The target is an antitermination protein from Gilliamella: MLLEYAITMVDPKSVNLLFTASTTKGQFTKSDVMVSLGILQSRCPFGLSLILAKYQKDKSSRERALSILKQECSASIPYHVRKTASKKLNLVIHTLCNLVINDYSRTADTVILPCRCRGRGLVNGNVCTRCHGNGIRRISSVKIYNLMIGILDIEKTAWVRYWKPFYDELISKCEAAESEAAKEFKKITD

The starting binder is a nanobody: QVQLVESGGGLVQAGGSLRLSCAASESLSSFDVLGWFRQAPGPEREFVATIVGRNGYTYYRNSVKGRFTISRDNAKNTVYLQMNNMKPEDTAVYYCAAIRADGGLRLRDAYYWGQGTQVTVSS

Computed backbone of the complex, before any changes:
Amino acid sequence: MLLEYAITMVDPKSVNLLFTASTTKGQFTKSDVMVSLGILQSRCPFGLSLILAKYQKDKSSRERALSILKQECSASIPYHVRKTASKKLNLVIHTLCNLVINDYSRTADTVILPCRCRGRGLVNGNVCTRCHGNGIRRISSVKIYNLMIGILDIEKTAWVRYWKPFYDELISKCEAAESEAAKEFKKITD
Amino acid sequence: QVQLVESGGGLVQAGGSLRLSCAASESLSSFDVLGWFRQAPGPEREFVATIVGRNGYTYYRNSVKGRFTISRDNAKNTVYLQMNNMKPEDTAVYYCAAIRADGGLRLRDAYYWGQGTQVTVSS
């Protein structure tokens, strides 16, 4: 079962049209999906929390995802970024991780900046390799920079060389976590 | 073998409260999930609530959300279901269930079950 399908089915804000006929032949029930999501939360807590924050807009899951990402950010923060942050390190980690979660959690129906696939997520029926089906572009480097200089003085050359690559690494961690969660869910439900 | 021992079932009046307990034979952290199912007169055993053994995250059936609370005591290897504002529709045999974190099993084969405890809500 696809994870995105399962989280739509159990979303308290949506209609469960996709499962109306599945209960009579030993197929997956809502109960099975709920248990499978519990197993997934045990095995892939970051990935599932990100997906619930993104697709269900679940505030509790966003808080979990933010907490986990801040731990990973603190563990992998580059020397130059840490040095520039100095006494503001906790504020910098918090601000970067919130920006990453907000950027990652955007969907085509909530943004004006579509992917080069024109917001479709597909190119000739195949998943777009730039947005991976999301249909949106990431927030521009300039916009992120302008938000960060509101809390910390960062030279533009340092931004391009050290800060933006680190931001992109954090986005990649979110994408990898989602992919891992989707693969694990397919194994649980296979 | 995993053993799950339920207690706390019984008769309660509508609007009342009841607390179920499920003692596990292993540390709760050895399970991906523990939880509660129920079976009323009818064809299916239905999900009520689960708790993730390792980190304590919880999931609920929508119809019990806000009335039922699943919790744990790691020192006693015990999971609880606090049932408040009970309704006649909550009348069922309640089963404790768990899935061990050792992986590799198909979901249908992964369940360990308790014996069940009757809960009856009178109007």
């Amino acid at each position: 079962m696809l994870l995105e399908y399962a989280i739509t089915m159990v979303d308290p804000k949506s209609v469960n049209l996709l499962f109306t006929a599945s209960t009579t032949k030993g197929q997956f029930t809502k109960s099975d999906v709920m248990v499978s999501l519990g197993i997934l939360q045990s095995r892939c807590p970051f990935g599932l929390s990100l997906i619930l924050a993104k697709y269900q807009k679940d505030k509790s899951s966003r808080e979990r995802a933010l907490s986990i990402l801040k731990q990973e950010c603190s563990a992998s923060i580059p020397y130059h970024v840490r040095k520039t942050a100095s006494k503001k390190l906790n504020l910098v980690i918090h601000t970067l991780c919130n920006l990453v979660i907000n950027d990652y959690s955007r969907t085509a129906d909530t943004v004006i900046l579509p992917c080069r696939c024109r917001g479709r997520g597909l190119v000739n029926g195949n998943v777009c390799t730039r947005c991976h089906g999301n249909g949106i572009r990431r927030i521009s480097s300039v916009k992120i920079y302008n938000l960060m200089i509101g809390i910390l003085d960062i030279e533009k050359t340092a931004w391009v060389r050290y800060w933006k690559p680190f931001y992109d690494e954090l986005i990649s961690k979110c994408e990898a976590a989602e992919s891992e969660a989707a693969k694990e869910f397919k194994k649980i439900t296979d | 073998q995993v053993q799950l021992v339920e207690s706390g079932g019984g008769l309660v009046q509508a609007g009342g409260s009841l607390r179920l307990s499920c003692a596990a034979s292993e540390s709760l952290s050895s399970f991906d999930v523990l939880g509660w199912f129920r079976q009323a007169p009818g064809p299916e055993r239905e999900f009520v609530a689960t708790i993730v053994g390792r980190n304590g995250y919880t999931y609920y059936r929508n119809s019990v959300k806000g009335r039922f609370t699943i919790s744990r005591d790691n020192a006693k290897n015990t999971v609880y279901l606090q049932m408040n504002n009970m309704k006649p529709e909550d009348t069922a045999v309640y089963y404790c269930a768990a899935i061990r974190a050792d992986g590799g099993l198909r979901l249908r084969d992964a369940y360990y079950w308790g014996q069940g405890t009757q809960v009856t809500v009178s109007s």

The site centres on a helical stretch of the target from Ser31 to Arg43. Target Met34, Val35 and Ile39 offer a nonpolar surface around tiny Gly38, covered by binder Val33, Phe37, Phe47, Tyr59, Ile99 and Tyr111. Target Gln41, Ser42 and Arg43 form a polar end, met by binder residues including Asp32, Val52 and Arg54. Numbering runs sequentially along each chain, without an antibody scheme.

All structures and binding effects here are computed, so experiments might tell a different story. Each mutant is built from and compared with the reference, the best design so far.

## Position 58

What happens when binder Thr58, in CDR2, changes to Pro? Predicted affinity increases, and this mutant becomes the reference. Neither residue keeps a steady contact with the target, and binder Val52 stops packing against target Gly38, so contacts do not explain the gain. Proline restricts the backbone and may steady a useful loop shape.

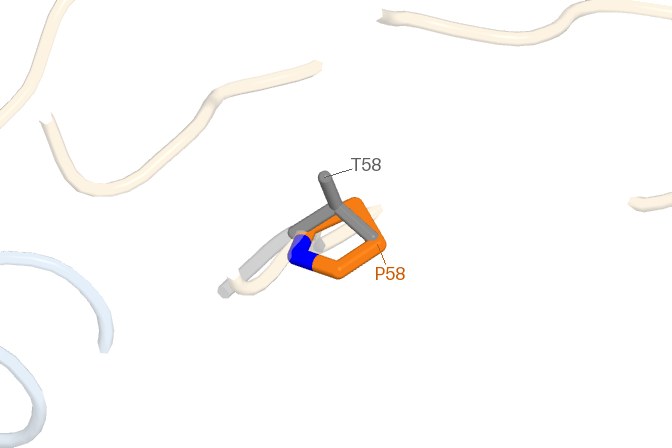
Thr58 to Pro, with the old side chain gray and the new one orange; target residues, blue in other close-ups, are too distant to draw. Here and below, any dashes link polar atoms that lie close in one sampled model; the text goes by what most predictions agree on, which may be fewer bonds.

## Positions 33, 59 and 102

How does the binder fare with Val33 to Ile, Tyr59 to Gln and Asp102 to Gly? The combination is predicted to be beneficial, and all three substitutions carry forward.

In CDR1, the longer Ile33 keeps target Gly38 and Ile39 and also reaches Val35, covering more nonpolar surface. In CDR2, Gln59 gives up tyrosine's contacts with target Gly38 and Gln41, but stays against Met34 and hydrogen-bonds to its backbone. In CDR3, Gly102 grazes target Arg43, where aspartate had no steady contact. No single substitution can take the credit.

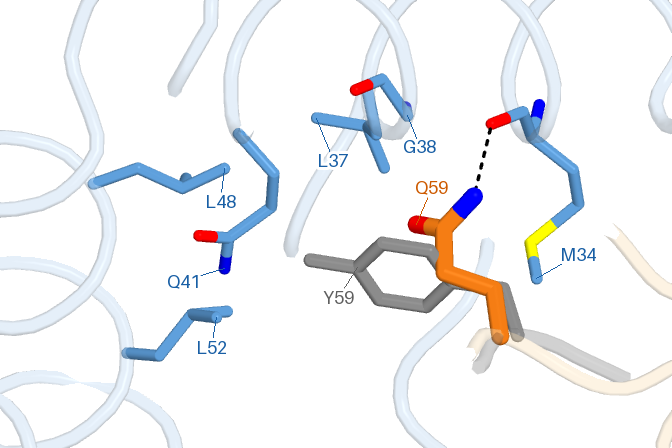
Tyr59 to Gln among target residues including Met34, Leu37, Gly38 and Gln41.

## Positions 54, 99 and 111

What follows from binder Arg54 to Lys, Ile99 to Ser and Tyr111 to Gly? Predicted affinity decreases sharply, and the complex cannot be modelled reliably. In the reference, Arg54 in CDR2 hydrogen-bonds to the backbone and side chain of target Ser42, while Ile99 and Tyr111 in CDR3 cover target Ile39 and Val35, respectively. Polar and nonpolar contacts may both suffer.

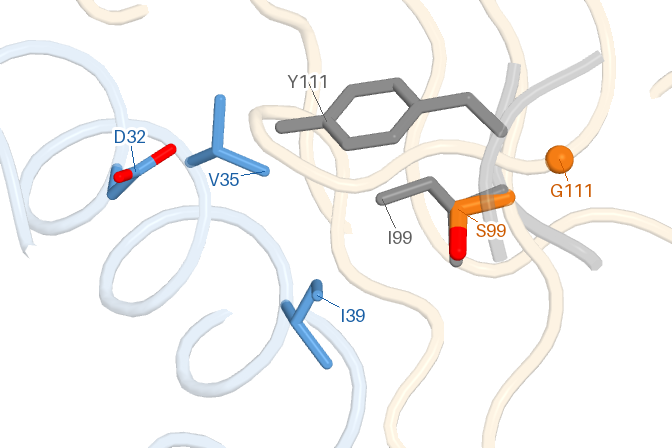
Tyr111 to Gly and Ile99 to Ser, laid onto the reference pose beside target Asp32, Val35 and Ile39.

## Position 54

And binder Arg54 to Lys alone? It too is expected to reduce affinity greatly, with no dependable bound structure. Lysine keeps the positive charge, so charge alone is insufficient. Arginine's reach and its broad set of hydrogen-bond donors probably matter for engaging target Ser42 in this reference.

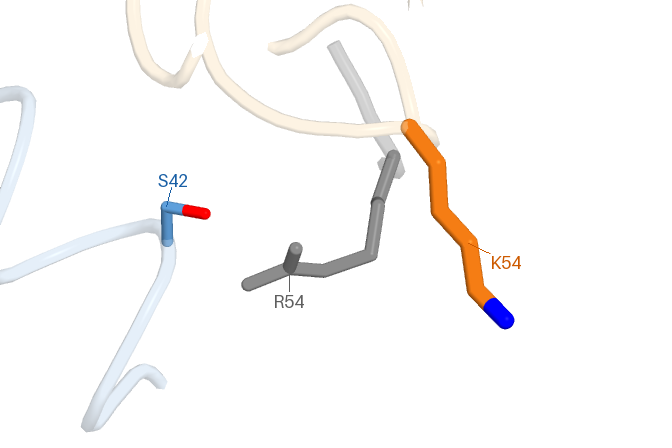
Arg54 to Lys next to target Ser42.

## Positions 32, 54 and 57

What do Asp32 to Ile, Arg54 to Val and Tyr57 to Glu do to the binder? Together they are predicted to be strongly deleterious, leaving its placement uncertain. In the reference, Asp32 in CDR1 lies against target Ile39, hydrogen-bonds to Ser42 and forms a salt bridge with Arg43. Tyr57 in CDR2 rests on target Gln41 and Arg64. Nonpolar side chains at 32 and 54 cannot replace the bonds to target Ser42 and Arg43, though losing the aromatic ring may also contribute.

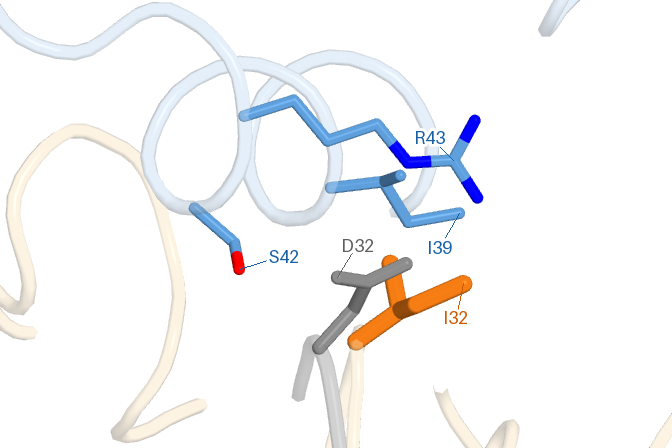
Asp32 to Ile, overlaid on the reference pose with target Ile39, Ser42 and Arg43.

## Positions 52, 99 and 102

Where do binder Val52 to Ile, Ile99 to Thr and Gly102 to Ala lead? Predicted affinity decreases steeply, and no convincing complex emerges. In the reference, Val52 in CDR2 sits against target Gln41 and Ser42, binder Ile99 meets target Ile39, and binder Gly102 brushes target Arg43. Added bulk at 52 or 102, or reduced nonpolar cover at 99, could be responsible.

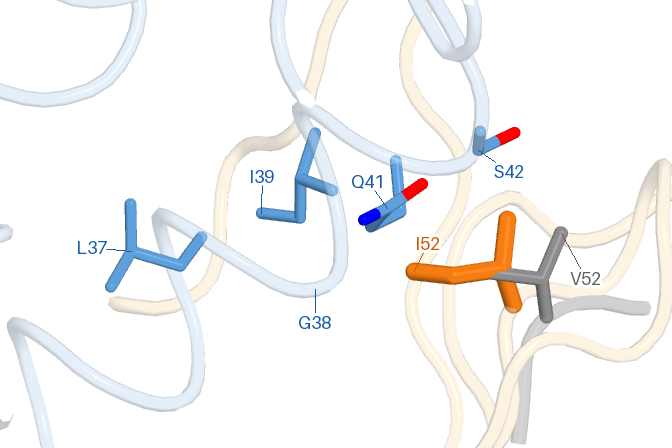
Val52 to Ile, laid onto the reference pose near target Gly38, Ile39, Gln41 and Ser42.

## Position 52

What does binder Val52 to Ile do by itself? This substitution is predicted to be highly deleterious, again without a trustworthy binding arrangement. Isoleucine adds just one carbon, which suggests there is little spare room against target Gln41 and Ser42.

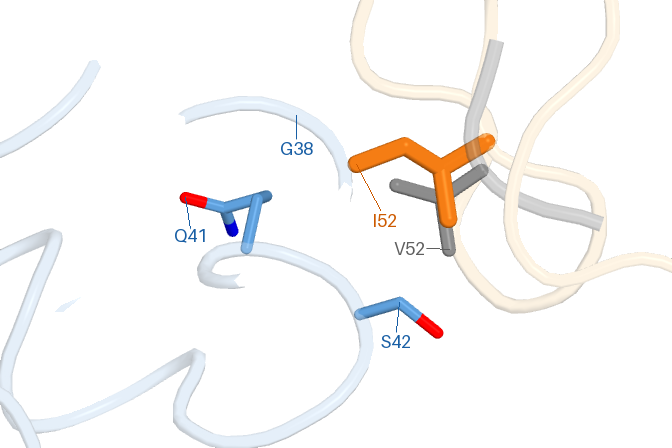
Val52 to Ile facing target Gly38, Gln41 and Ser42.

## Positions 32 and 107

How about binder Asp32 to Leu with Leu107 to Gly? The pair is expected to reduce affinity severely, and the binder's position is unresolved. Leucine resembles aspartate in size but cannot form the salt bridge to target Arg43. Glycine removes the CDR3 side chain that lay against target Phe28 and target Asp32. Either loss could matter.

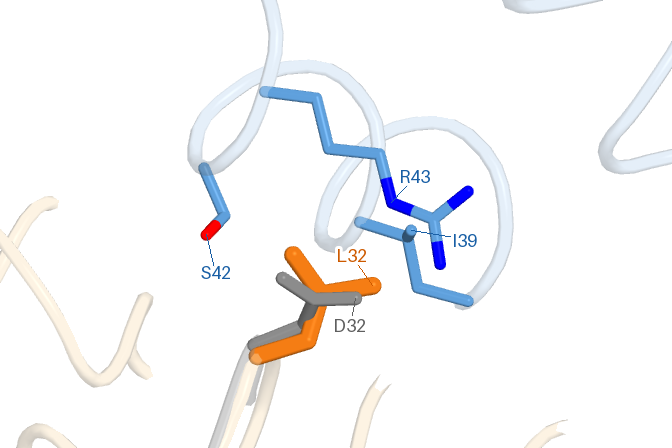
Asp32 to Leu, superimposed on the reference pose beside target Ile39, Ser42 and Arg43.

## Position 33

What is the effect of binder Ile33 to Tyr? Predicted affinity decreases greatly, with no reliable docking. Ile33 fits against target Val35, Gly38 and Ile39. Both valine and isoleucine are accommodated here, so tyrosine's ring is probably too large for a spot so close to the helix.

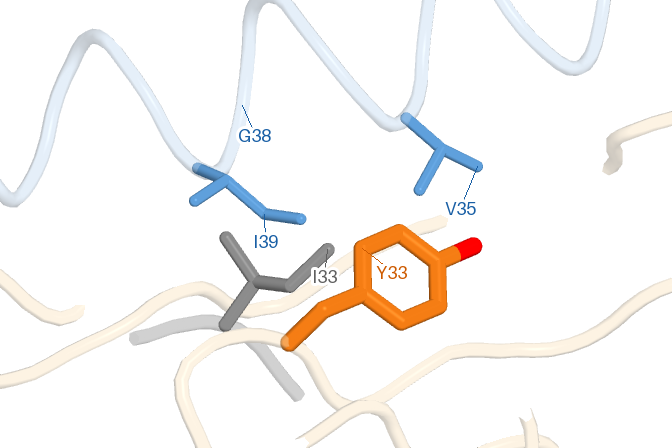
Ile33 to Tyr beside target Val35, Gly38 and Ile39.

## Positions 52 and 59

What comes of binder Val52 to Ser together with Gln59 to Tyr? The pair is expected to enhance affinity, and this mutant becomes the reference.

Ser52 no longer packs against target Gln41, but stays on Ser42 and adds a hydrogen bond to it. A small polar residue plausibly suits this tight spot. The restored Tyr59 trades glutamine's hydrogen bond for packing across target Met34, Leu37 and Gly38.

Neighbours adjust too. Binder Asn55 gains hydrogen bonds to the backbone of target Gln41 and Ser42. Binder Asp32 now bonds to target Ser42 through its own backbone and loses packing against Ser42 and Arg43, while keeping the salt bridge. The gain cannot be divided between the substitutions.

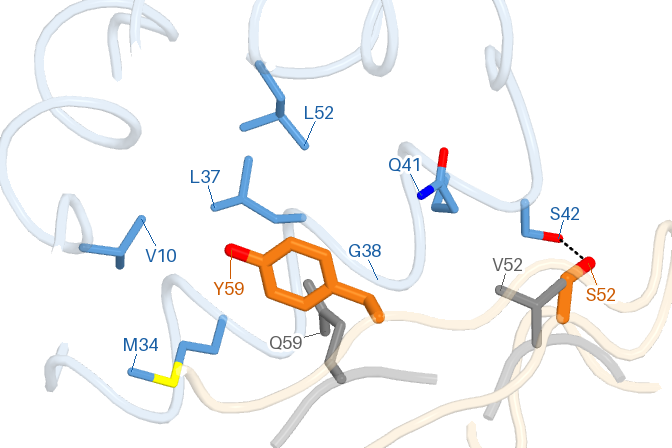
Gln59 to Tyr and Val52 to Ser along target Met34, Leu37, Gly38, Gln41 and Ser42.

## Positions 50, 54 and 107

How does the binder respond to Thr50 to Leu, Arg54 to Asp and Leu107 to Met? Predicted affinity decreases sharply. In CDR2, Leu50 reaches target Val35 where threonine only skimmed Gly38, while binder Met107 loses leucine's contact with that same valine.

In this reference, binder Arg54 sits near the like charge of target Arg43, so aspartate might seem attractive, yet it merely grazes Ser42. Binder Tyr57, Pro58 and Arg61 also lose contacts with target Pro45, Gln41 and Met34, respectively. New packing by binder Tyr59 and Leu105 apparently does not compensate.

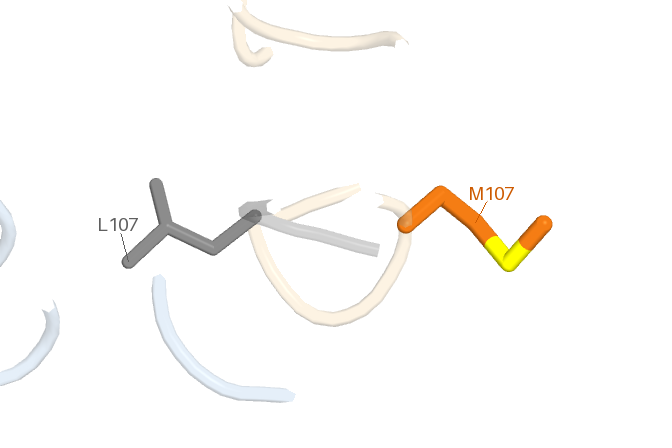
Leu107 to Met, with the reference laid onto the mutant's pose and no target residue near enough to draw.

## Position 108

What does binder Arg108 to Gln change? It is predicted to be neutral, and the reference keeps arginine. Either side chain at this CDR3 position only brushes target Gln27, which suggests that the charge contributes little.

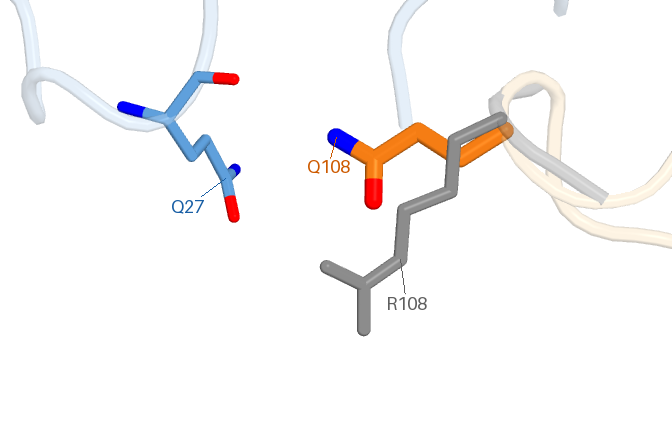
Arg108 to Gln near target Gln27.

## Positions 55 and 106

What results from binder Asn55 to Gly and Arg106 to Tyr? The mutant is predicted to be strongly deleterious. In CDR2, Gly55 loses the hydrogen bonds to the backbone of target Gln41 and Ser42. In CDR3, position 106 swaps a faint contact with target Gln27 for one with Asp190. Binder Asp32 also lets go of target Ile39 and Ser42, and binder Arg61 of target Met34. Losing the asparagine amide is a plausible cause, but it is not tested alone.

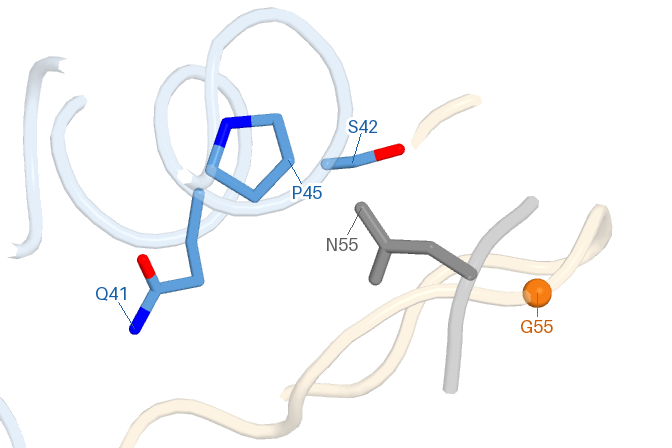
Asn55 to Gly beside target Gln41, Ser42 and Pro45.

## Positions 52, 99 and 107

How do binder Ser52 to Asp, Ile99 to Tyr and Leu107 to Ile play out? They are expected to reduce affinity greatly, and no credible bound structure results. Aspartate brings charge and bulk where serine bonded to target Ser42. Tyrosine enlarges a residue that lightly touched target Val35 and Ile39, and isoleucine reshapes one resting on Val35. Crowding is possible, but its source is unclear.

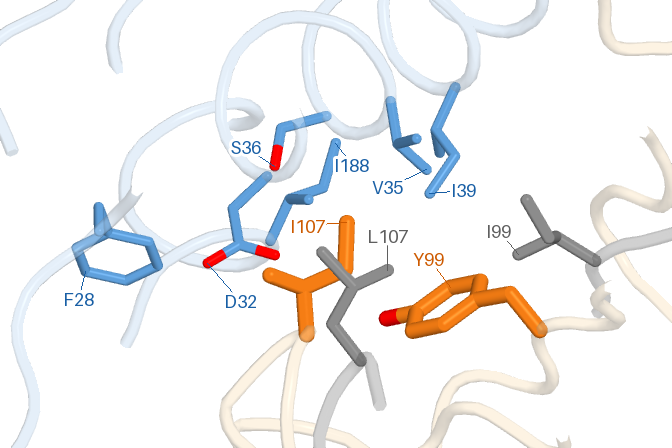
Leu107 to Ile and Ile99 to Tyr near target Phe28, Asp32, Val35 and Ile39.

## Positions 32 and 59

What about binder Asp32 to Met with Tyr59 to Phe? Predicted affinity decreases. Met32 keeps the backbone hydrogen bond and lies against target Ile39, Ser42 and Arg43, but forms no salt bridge. Phe59 covers the same target residues as tyrosine, while binder Arg61 loses target Met34. The missing charge pair may explain the decline, although the missing hydroxyl cannot be excluded.

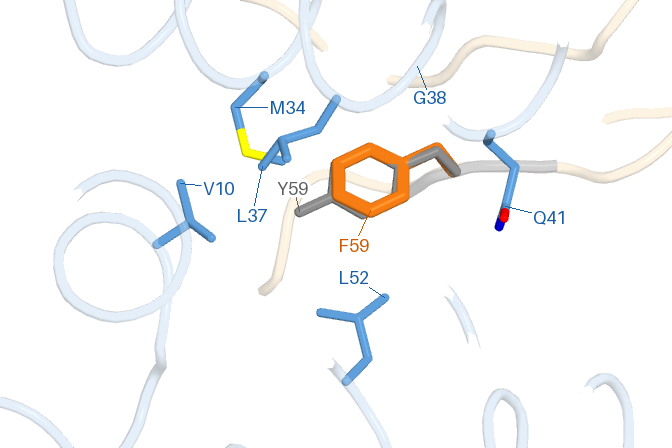
Tyr59 to Phe among target Met34, Leu37, Gly38 and Gln41.

## Position 58 revisited

What happens with binder Pro58 to Gln? The substitution is predicted to be deleterious. Both residues hydrogen-bond through their backbone to target Gln41, but binder Arg61, Ala101 and Leu107 lose their respective contacts with target Met34, Arg43 and Val35. Proline's advantage over both threonine and glutamine fits a role in holding the binder's shape.

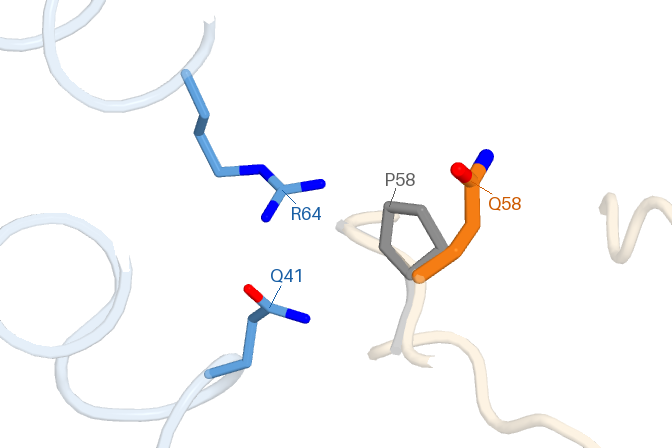
Pro58 to Gln near target Gln41 and Arg64.

## The resulting design

The best design overall is: QVQLVESGGGLVQAGGSLRLSCAASESLSSFDILGWFRQAPGPEREFVATISGRNGYPYYRNSVKGRFTISRDNAKNTVYLQMNNMKPEDTAVYYCAAIRAGGGLRLRDAYYWGQGTQVTVSS

It carries Val33 to Ile, Val52 to Ser, Thr58 to Pro and Asp102 to Gly, with position 59 back at tyrosine. Its predicted binding is far better than the starting nanobody's, and its interface is modelled with confidence.

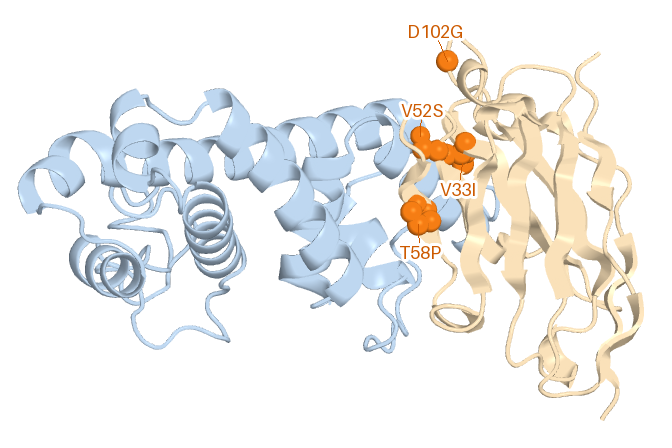
The final complex, with the target pale blue, the binder pale orange and side chains that differ from the start as orange spheres.

The predictions favor a close nonpolar fit over target Met34, Val35, Gly38 and Ile39. The binder supplies it with aliphatic Ile33 and Leu107 and aromatic Phe37, Phe47, Tyr59 and Tyr111. Against target Gln41, Ser42 and Arg43, they favor polar binder residues: an acid at 32, a small hydroxyl at 52 and an amide at 55, supported by Tyr57 and a rigid Pro58.

Single substitutions in the binder argue against tyrosine at 33, isoleucine at 52, lysine in place of Arg54 and glutamine in place of Pro58. Combined substitutions suggest, less directly, avoiding nonpolar residues at 32 and glycine at 55.